# Substitutions in an antibody Fv against a Hymenobacter TonB domain protein

Target, a TonB C-terminal domain-containing protein from Hymenobacter: MLPRFWQQTDTARRRESHQFYHFINSQLKYPGNTLRAGIDGILYVHLTIAATGAVSQAMIKRRELKAEGGEDSYAEKGYADLDAEVLRVARFLRFQPNGAATDTITIAYRFRMQ

Starting antibody Fv: VH: QVQLQHSGGGLEQPGGSLRISCAASGFTVSKVAMSWVRQAPGKGLQWVSTISKGRGETHYADSVRGRFTVSRDTSKNMVYLQMNSLRVEDTALYYCVKVLRYFLFWGQGTLVTVSS VL: DIQMTQSPATLSVSPGETVTLSCRASQSLEDDLAWYRHKAGQAPMILVSGASMLVSGAPARFSGSGYGTEFTLTITSLQSEDFAVYYCLQGDDKRVTFGQGTKVEVK

Predicted structure:
Amino acid sequence: MLPRFWQQTDTARRRESHQFYHFINSQLKYPGNTLRAGIDGILYVHLTIAATGAVSQAMIKRRELKAEGGEDSYAEKGYADLDAEVLRVARFLRFQPNGAATDTITIAYRFRMQ
Amino acid sequence: QVQLQHSGGGLEQPGGSLRISCAASGFTVSKVAMSWVRQAPGKGLQWVSTISKGRGETHYADSVRGRFTVSRDTSKNMVYLQMNSLRVEDTALYYCVKVLRYFLFWGQGTLVTVSS
Amino acid sequence: DIQMTQSPATLSVSPGETVTLSCRASQSLEDDLAWYRHKAGQAPMILVSGASMLVSGAPARFSGSGYGTEFTLTITSLQSEDFAVYYCLQGDDKRVTFGQGTKVEVK
């Protein structure tokens, strides 16, 4: 169960957000087409989180991505595979229950090639 | 698709010179960092030199600085390693490597042997 | 310059065992570290990026961990193709820095 880091302030928020991104990084796989295309940047994902801690909705909110230094023929599939992989992991995330109403957050995840 | 074709390897005497080459296809050599990496018999991978993207700043491992020169020809999409004052310890399989951060794309390598 | 020190230098193990390889950097890399497997006669293969993110094509039995100066690669249920040399490395536009490698060999 992941902590709800966005409900914390100061040092606790930094610690819990680090724990969250460490876990996400361990669950994601760098897609092969994405890597070959040289796709780099930040993907913003909007999560809707139920009181139970389950992710009830995940969607790509914004993309700050570019493909540089890679093989252009892989770009279209590379972008699609990245979206799919991030959404795959997002959908099985579990946060600590809080008994409150539905909560929402936007997470930013960096995929670095450069 | 990325391909890196090596040429110019061979046998030289200590103190001699040799130029090895790498022909790239599927990308432009000036838009990425290009490195030479070598592996001596029974040894690990060792970074040798890099020519940076853009302006092409060059960087060298201490063991080769002053003896080796990395360069490129963007019109032919080629990378070169000029090896002067060769030593027996320079004997290795030399790889031309396209570098994006720590993502490395390797050619087949070319063997350089330095012996008397 | 960054120096990367791997341990052990050689590891003799049987198929099916779980092994952990270590890498120490001379200064903090945060999570900016990759693991490669190098089988004789083949190009090195990336397994892990960003210290802990598996790269597509790498078997699920591989996992990476670490932050700062201390990193580990764990191989669960070691397979025949895993007898190879493993490198931690970091790289940028100026140089690529390898650890000296850990050789994993059959006992």

The site includes a helical patch around Asn25, the stretch from Leu28 to Leu35, the Glu68–Glu71 loop and the tail from Arg110 to Gln114. Initially, CDR-H3 lies against that tail and CDR-L2 runs alongside Tyr30.

All structures and binding effects here are computed, and none has been measured. Numbering is sequential along each chain. Binder residues carry VH or VL, and all others are the target's. Each design is built on the best design so far and compared with it.

## 1. What follows from VH G26P/V32L/F103W with VL V55A?

The design ranks far worse, and no reliable complex emerges. VH Phe103 had nestled against Tyr30, Leu35 and Met113, with VL Val55 also on Tyr30 and VH Val32 on Gly69. Tryptophan may crowd that nonpolar patch while alanine underfills it, but no substitution can be singled out.

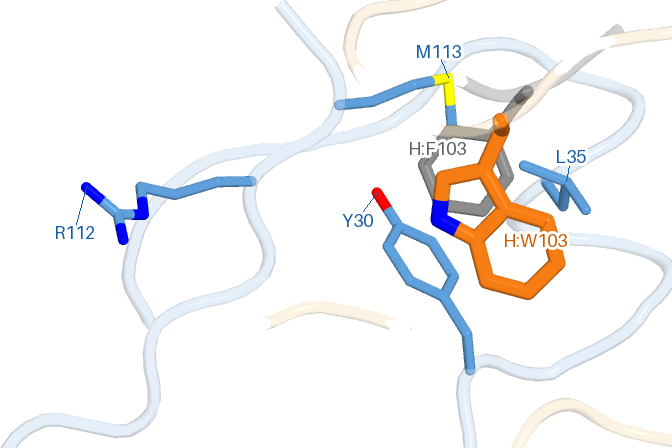
VH F103W near Tyr30, Leu35 and Met113, with the old side chain gray, the new one orange and target residues blue. Here and below, any dashes link polar atoms that lie close in one sampled model; the text counts only contacts that most of the models share.

## 2. How does VL L54R/S56G fare?

Computed binding goes up, and this becomes the best design so far. Both CDR-L2 positions keep their backbone hydrogen bonds with Tyr30. However, VL Arg54 loses leucine's packing on Lys29, VL Gly56 loses serine's on Pro31, and VL Met53 leaves Asn25. These losses do not explain the gain.

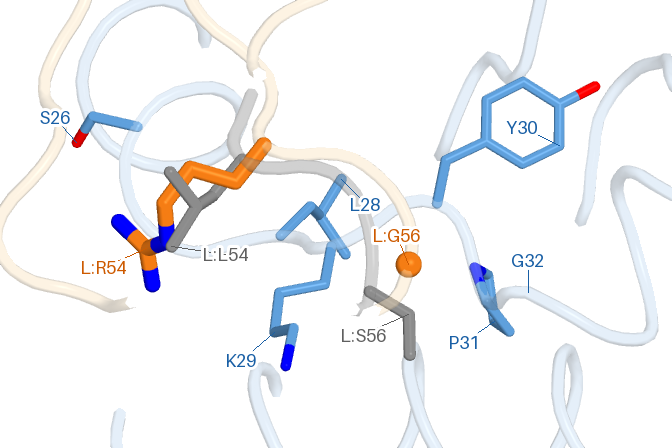
VL L54R/S56G beside Lys29, Tyr30 and Pro31.

## 3. What about VH F103I with VL R54Q?

The calculation strongly disfavors the pair and cannot place the binder with confidence. Glutamine could in principle keep the backbone bond from VL Arg54 to Tyr30. Suspicion therefore leans toward isoleucine, which lacks the broad ring that VH Phe103 sets against Tyr30, Leu35 and Met113.

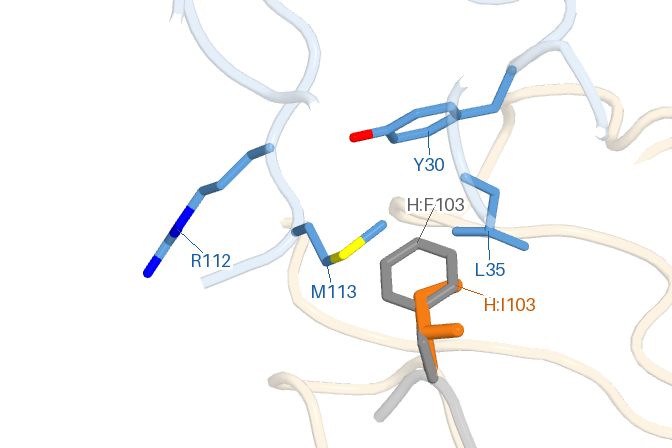
VH F103I laid onto the earlier design's pose, near Tyr30, Leu35 and Met113.

## 4. Where does VH V32P/R101N with VL S52R/G56S rank?

It ranks far worse, with its binding geometry unresolved. VH Arg101 had hydrogen-bonded to the backbone of Arg112, despite their like charges, and lain along Arg112, Met113 and Gln114. Asparagine may be too short for this, although proline could also disturb CDR-H1 near Gly69.

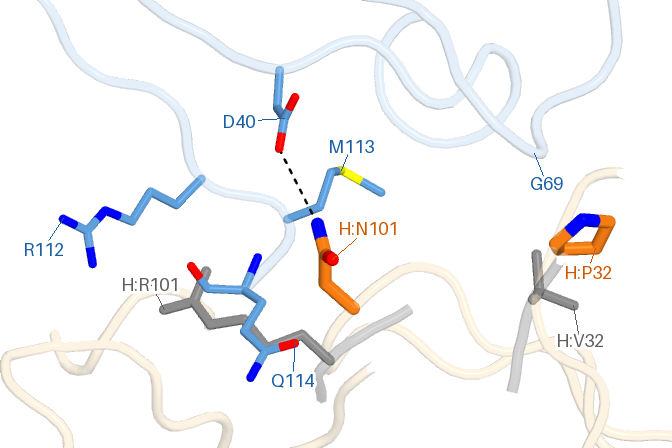
VH V32P/R101N with Gly69, Arg112, Met113 and Gln114.

## 5. What does VH R101M with VL M53K/V55D/G56D do?

The modelled interaction gets much weaker, leaving no dependable pose. VL Met53 had packed on Leu28, Lys29, Tyr30 and Phe111, and VL Val55 on Tyr30. Charges are probably costly on this largely nonpolar surface. Methionine also lacks the side-chain hydrogen-bond donors of VH Arg101.

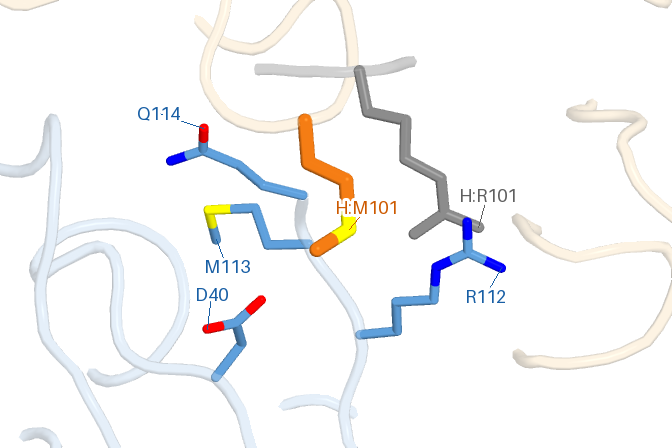
VH R101M overlaid on the earlier design's pose, beside Arg112, Met113 and Gln114.

## 6. How does VH R101P with VL V55Y compare?

Computed binding drops sharply, and the binder's placement is uncertain. Proline cannot reach along the target's tail as VH Arg101 does, and it constrains CDR-H3. Tyrosine may be too large where VL Val55 meets Tyr30. Either could be responsible.

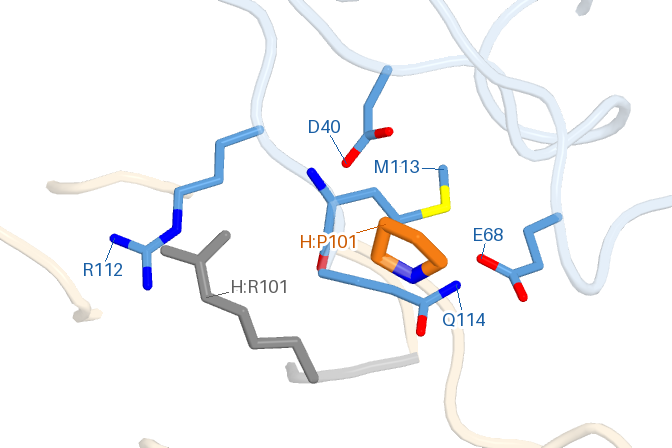
VH R101P superimposed on the earlier design's pose, near Arg112, Met113 and Gln114.

## 7. What comes of VH K98H/R101A/F105G with VL M53I?

This design is heavily disfavored by the calculation and lacks a credible pose. Shortening VH Lys98 and VH Arg101 probably sacrifices their hydrogen bonds to the backbones of Gly69 and Arg112. Branched isoleucine may also fit less well than flexible VL Met53 between Leu28, Tyr30 and Phe111.

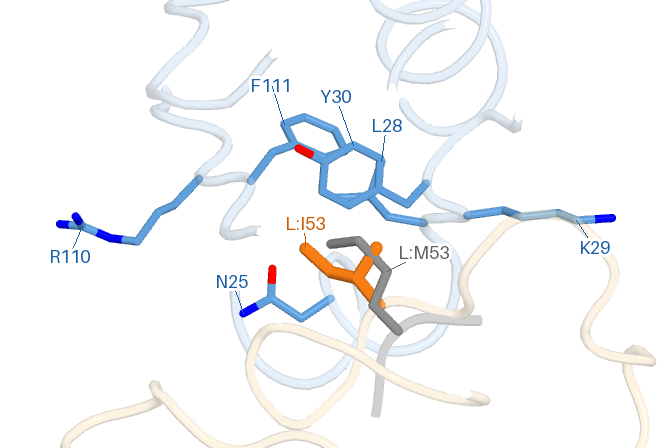
VL M53I among Leu28, Lys29, Tyr30 and Phe111.

## 8. What happens with VH R101S and VL D32E/S49T/V55I?

The ranking is far worse, and no trustworthy complex forms in the model. The VL substitutions are conservative, at positions that graze Arg112 (VL Asp32) or meet Tyr30 (VL Ser49 and VL Val55). Losing the reach of VH Arg101 along the tail is a plausible, unproven cause.

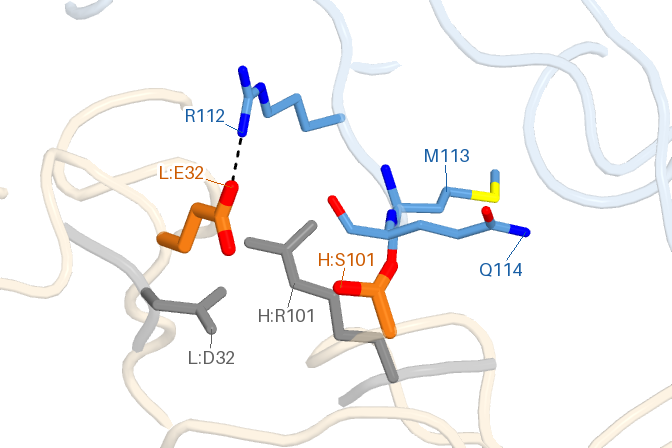
VH R101S and VL D32E beside Arg112, Met113 and Gln114.

## 9. How does VH G26V/L100M/R101Q with VL S49L perform?

Computed binding goes far down. VH Gln101 hydrogen-bonds to the backbone of Gln114 but loses arginine's hold on Arg112. VH Met100 keeps Met113 while losing Gly69 and Gln114, VH Phe103 leaves Tyr30, and VH Val2 leaves Glu71.

There are gains too: VH Val26 packs on Glu71, VL Leu49 packs on Tyr30, and VL Asp31 and VL Asp32 form salt bridges with Arg112. These apparently cannot offset the disturbed CDR-H3.

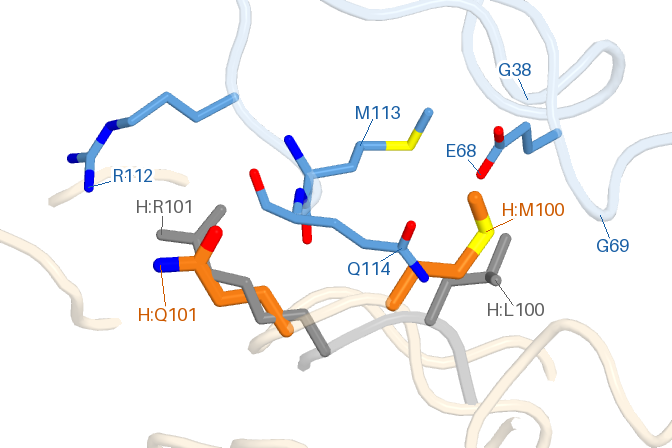
VH L100M/R101Q near Gly69, Arg112, Met113 and Gln114.

## 10. What is the effect of VH S30T?

The ranking is essentially unchanged, so the substitution is not kept. Neither serine nor threonine makes steady contact from this CDR-H1 position, which presumably leaves the extra methyl little to do. VH Phe105 gains packing on Met113 without evident benefit.

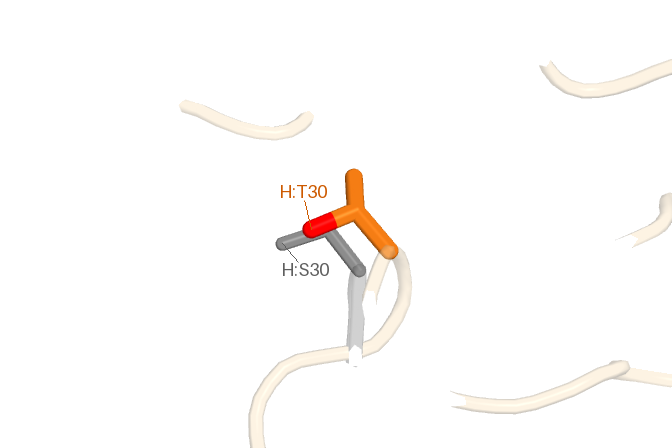
VH S30T, with no target residue close enough to be drawn.

## 11. How does VL S52Y turn out?

The modelled interaction gets weaker. VL Ser52 only brushes Asn25, and tyrosine likewise only brushes His22 and Asn25. The ring may be too bulky to settle against this helix, though such light contacts explain little.

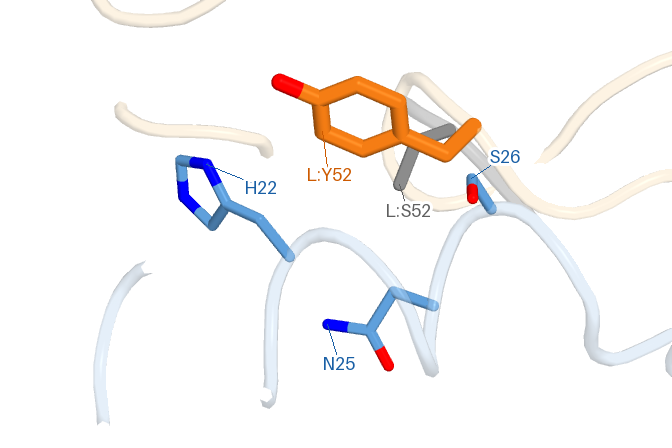
VL S52Y facing His22, Asn25 and Ser26.

## 12. What does VL G56R bring?

This substitution alone ranks far worse and leaves the pose unresolved. VL Gly56 had made a backbone hydrogen bond with Tyr30, as the original serine did. A long, charged side chain probably cannot be accommodated where the backbones approach so closely.

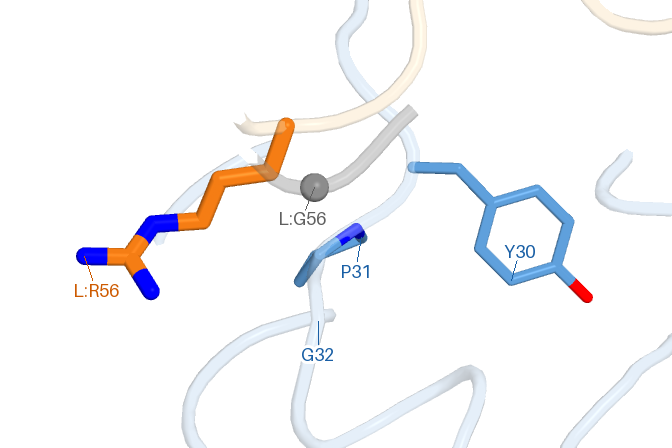
VL G56R beside Tyr30, Pro31 and Gly32.

## 13. Where does VH F103N with VL S52N/M53F/G56P land?

The calculation disfavors it by a wide margin and finds no convincing pose. Polar asparagine replaces VH Phe103 against Tyr30, Leu35 and Met113, while a rigid ring replaces VL Met53 near Phe111. Proline, lacking an amide hydrogen, may break the backbone bond from VL Gly56 to Tyr30. Any of these could contribute.

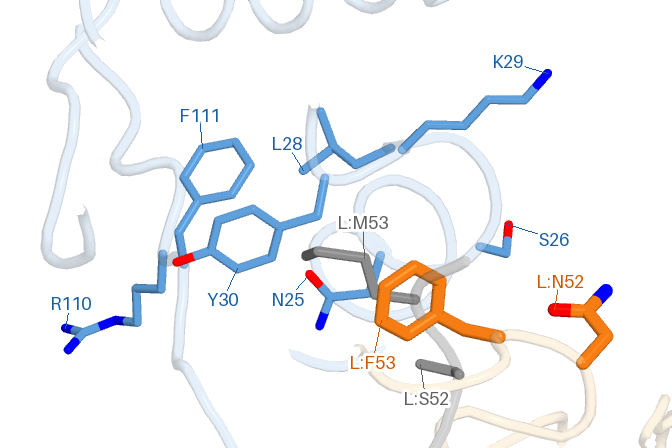
VL S52N/M53F near Asn25, Leu28, Tyr30 and Phe111.

## 14. What results from VH V32T/F103L/F105Y with VL R54K?

Computed binding falls steeply, with no reliable placement. Leucine may cover Tyr30, Leu35 and Met113 less fully than VH Phe103. Hydroxyl groups also arrive where VH Val32 meets Gly69 and VH Phe105 skims Leu35. Individually mild substitutions may add up.

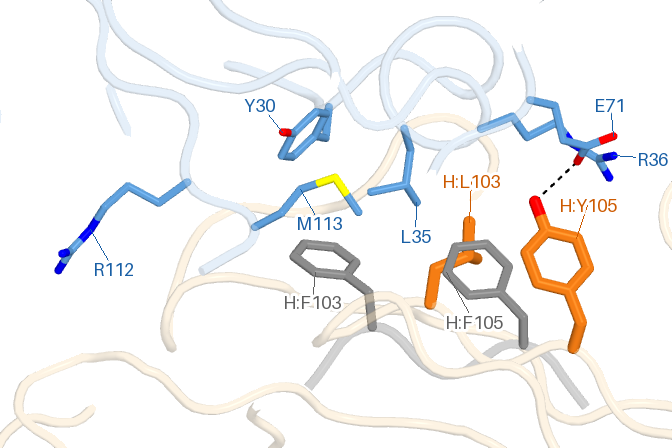
VH F103L/F105Y near Tyr30, Leu35 and Met113.

## 15. How does VH G26V fare alone?

It ranks better and is carried forward. Glycine only grazed Gly70 and Glu71, whereas VH Val26 packs on Glu71, plausibly against its methylene groups. VH Val2 gives up its own packing and backbone hydrogen bond there, apparently a worthwhile trade. Design 9 therefore probably suffered from its other substitutions.

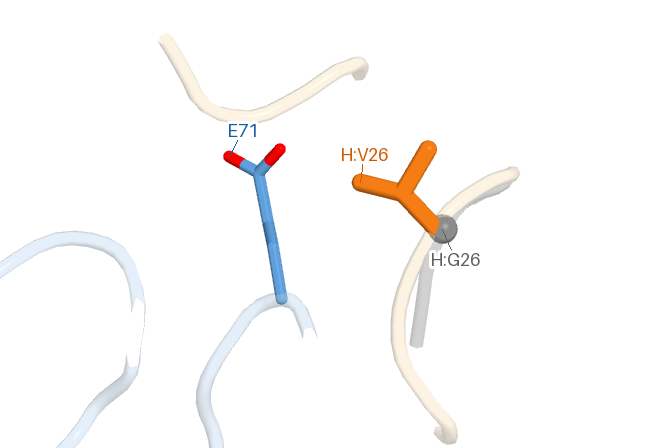
VH G26V next to Glu71.

## 16. What about VH V26G with VL S52V/G56S/V96T?

Computed binding stays about level, and the best design so far stands. VL Val52 packs on Asn25 and Ser26, while VL Ser56 keeps the Tyr30 backbone bond and regains Pro31. VH Gly26 loses valine's packing on Glu71, which VH Gln1 and VH Val2 now contact. VL Met53 trades Phe111 for Asn25, VH Leu100 leaves Gln114, and VL Thr96 makes no steady contact. Gains and losses may cancel.

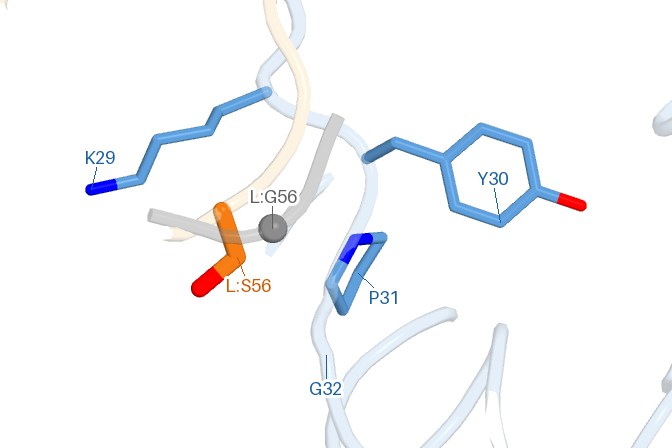
VL G56S alongside Tyr30, Pro31 and Gly32.

## 17. What follows from VH L100E?

The modelled interaction becomes far weaker. VH Leu100 had packed on Gly69, Met113 and Gln114. Glutamate keeps only the Met113 packing and adds a hydrogen bond to Gln114. That bond probably cannot repay the cost of confining a negative charge beside Met113 and near Glu68.

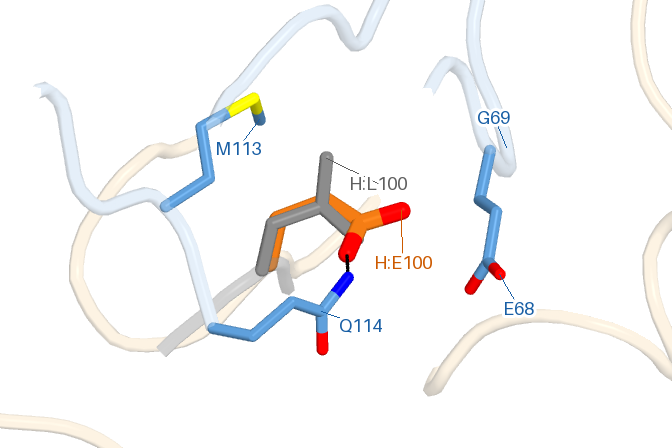
VH L100E among Glu68, Gly69, Met113 and Gln114.

## 18. How does VH V29I/S52T/Y102L with VL S52V compare?

The calculation favors it, and all four substitutions are kept. VL Val52 packs on Asn25 and Ser26, which serine only brushed, and VL Met53 regains Asn25. VH Leu102 just reaches Met113, while VH Ile29 and VH Thr52 make no steady contact. Compact valine may suit the helix better than tyrosine did, but its contribution is not isolated.

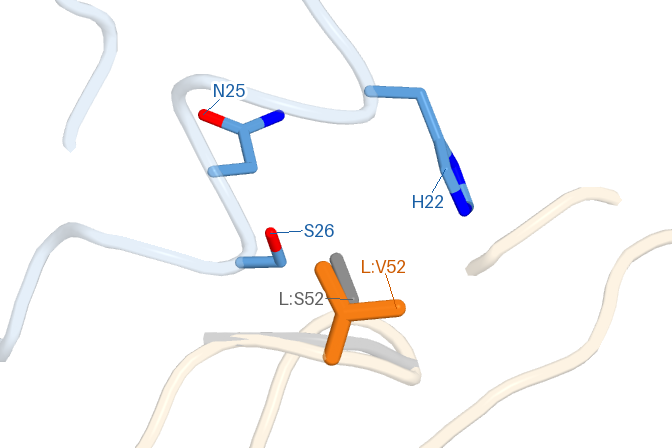
VL S52V facing His22, Asn25 and Ser26.

## What the predictions favor

Design 18 is the best overall. It carries VH G26V/V29I/S52T/Y102L and VL S52V/L54R/S56G, ranks far better than the start and has a confidently predicted interface.

Final sequence: VH: QVQLQHSGGGLEQPGGSLRISCAASVFTISKVAMSWVRQAPGKGLQWVSTITKGRGETHYADSVRGRFTVSRDTSKNMVYLQMNSLRVEDTALYYCVKVLRLFLFWGQGTLVTVSS VL: DIQMTQSPATLSVSPGETVTLSCRASQSLEDDLAWYRHKAGQAPMILVSGAVMRVGGAPARFSGSGYGTEFTLTITSLQSEDFAVYYCLQGDDKRVTFGQGTKVEVK

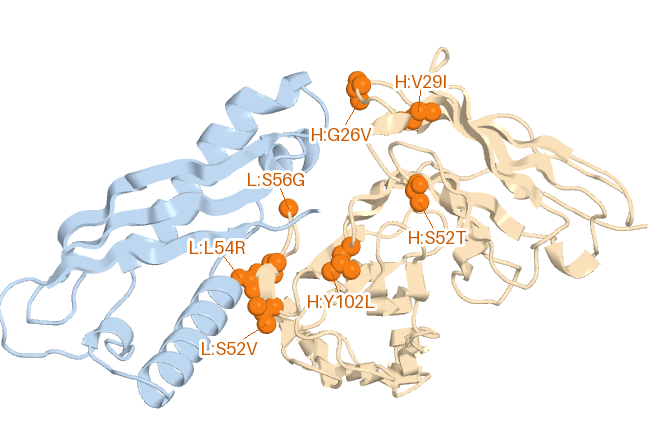
The whole final complex, with the target pale blue, the binder pale orange and side chains that differ from the start as orange spheres.

The predictions favor a nonpolar core: VH Phe103 against Tyr30, Leu35 and Met113, VL Met53 against Leu28, Tyr30 and Phe111, and VL Val55 against Tyr30 and Leu35. Along the tail, they favor nonpolar VH Leu100 and the long, hydrogen-bonding VH Arg101. Every design replacing one of these ranks far worse, although only VH Leu100 is changed alone.

Backbone hydrogen bonds from VL Arg54 and VL Gly56 hold Tyr30, and VL position 56 appears to need a small residue, glycine or serine. VH Lys98 reaches the backbone of Gly69. At the edges, compact valines are favored at VH position 26 against Glu71 and, less certainly, at VL position 52 against Asn25 and Ser26.

The clearest things to avoid are a negative charge at VH position 100, a long charged side chain at VL position 56 and a bulky ring at VL position 52.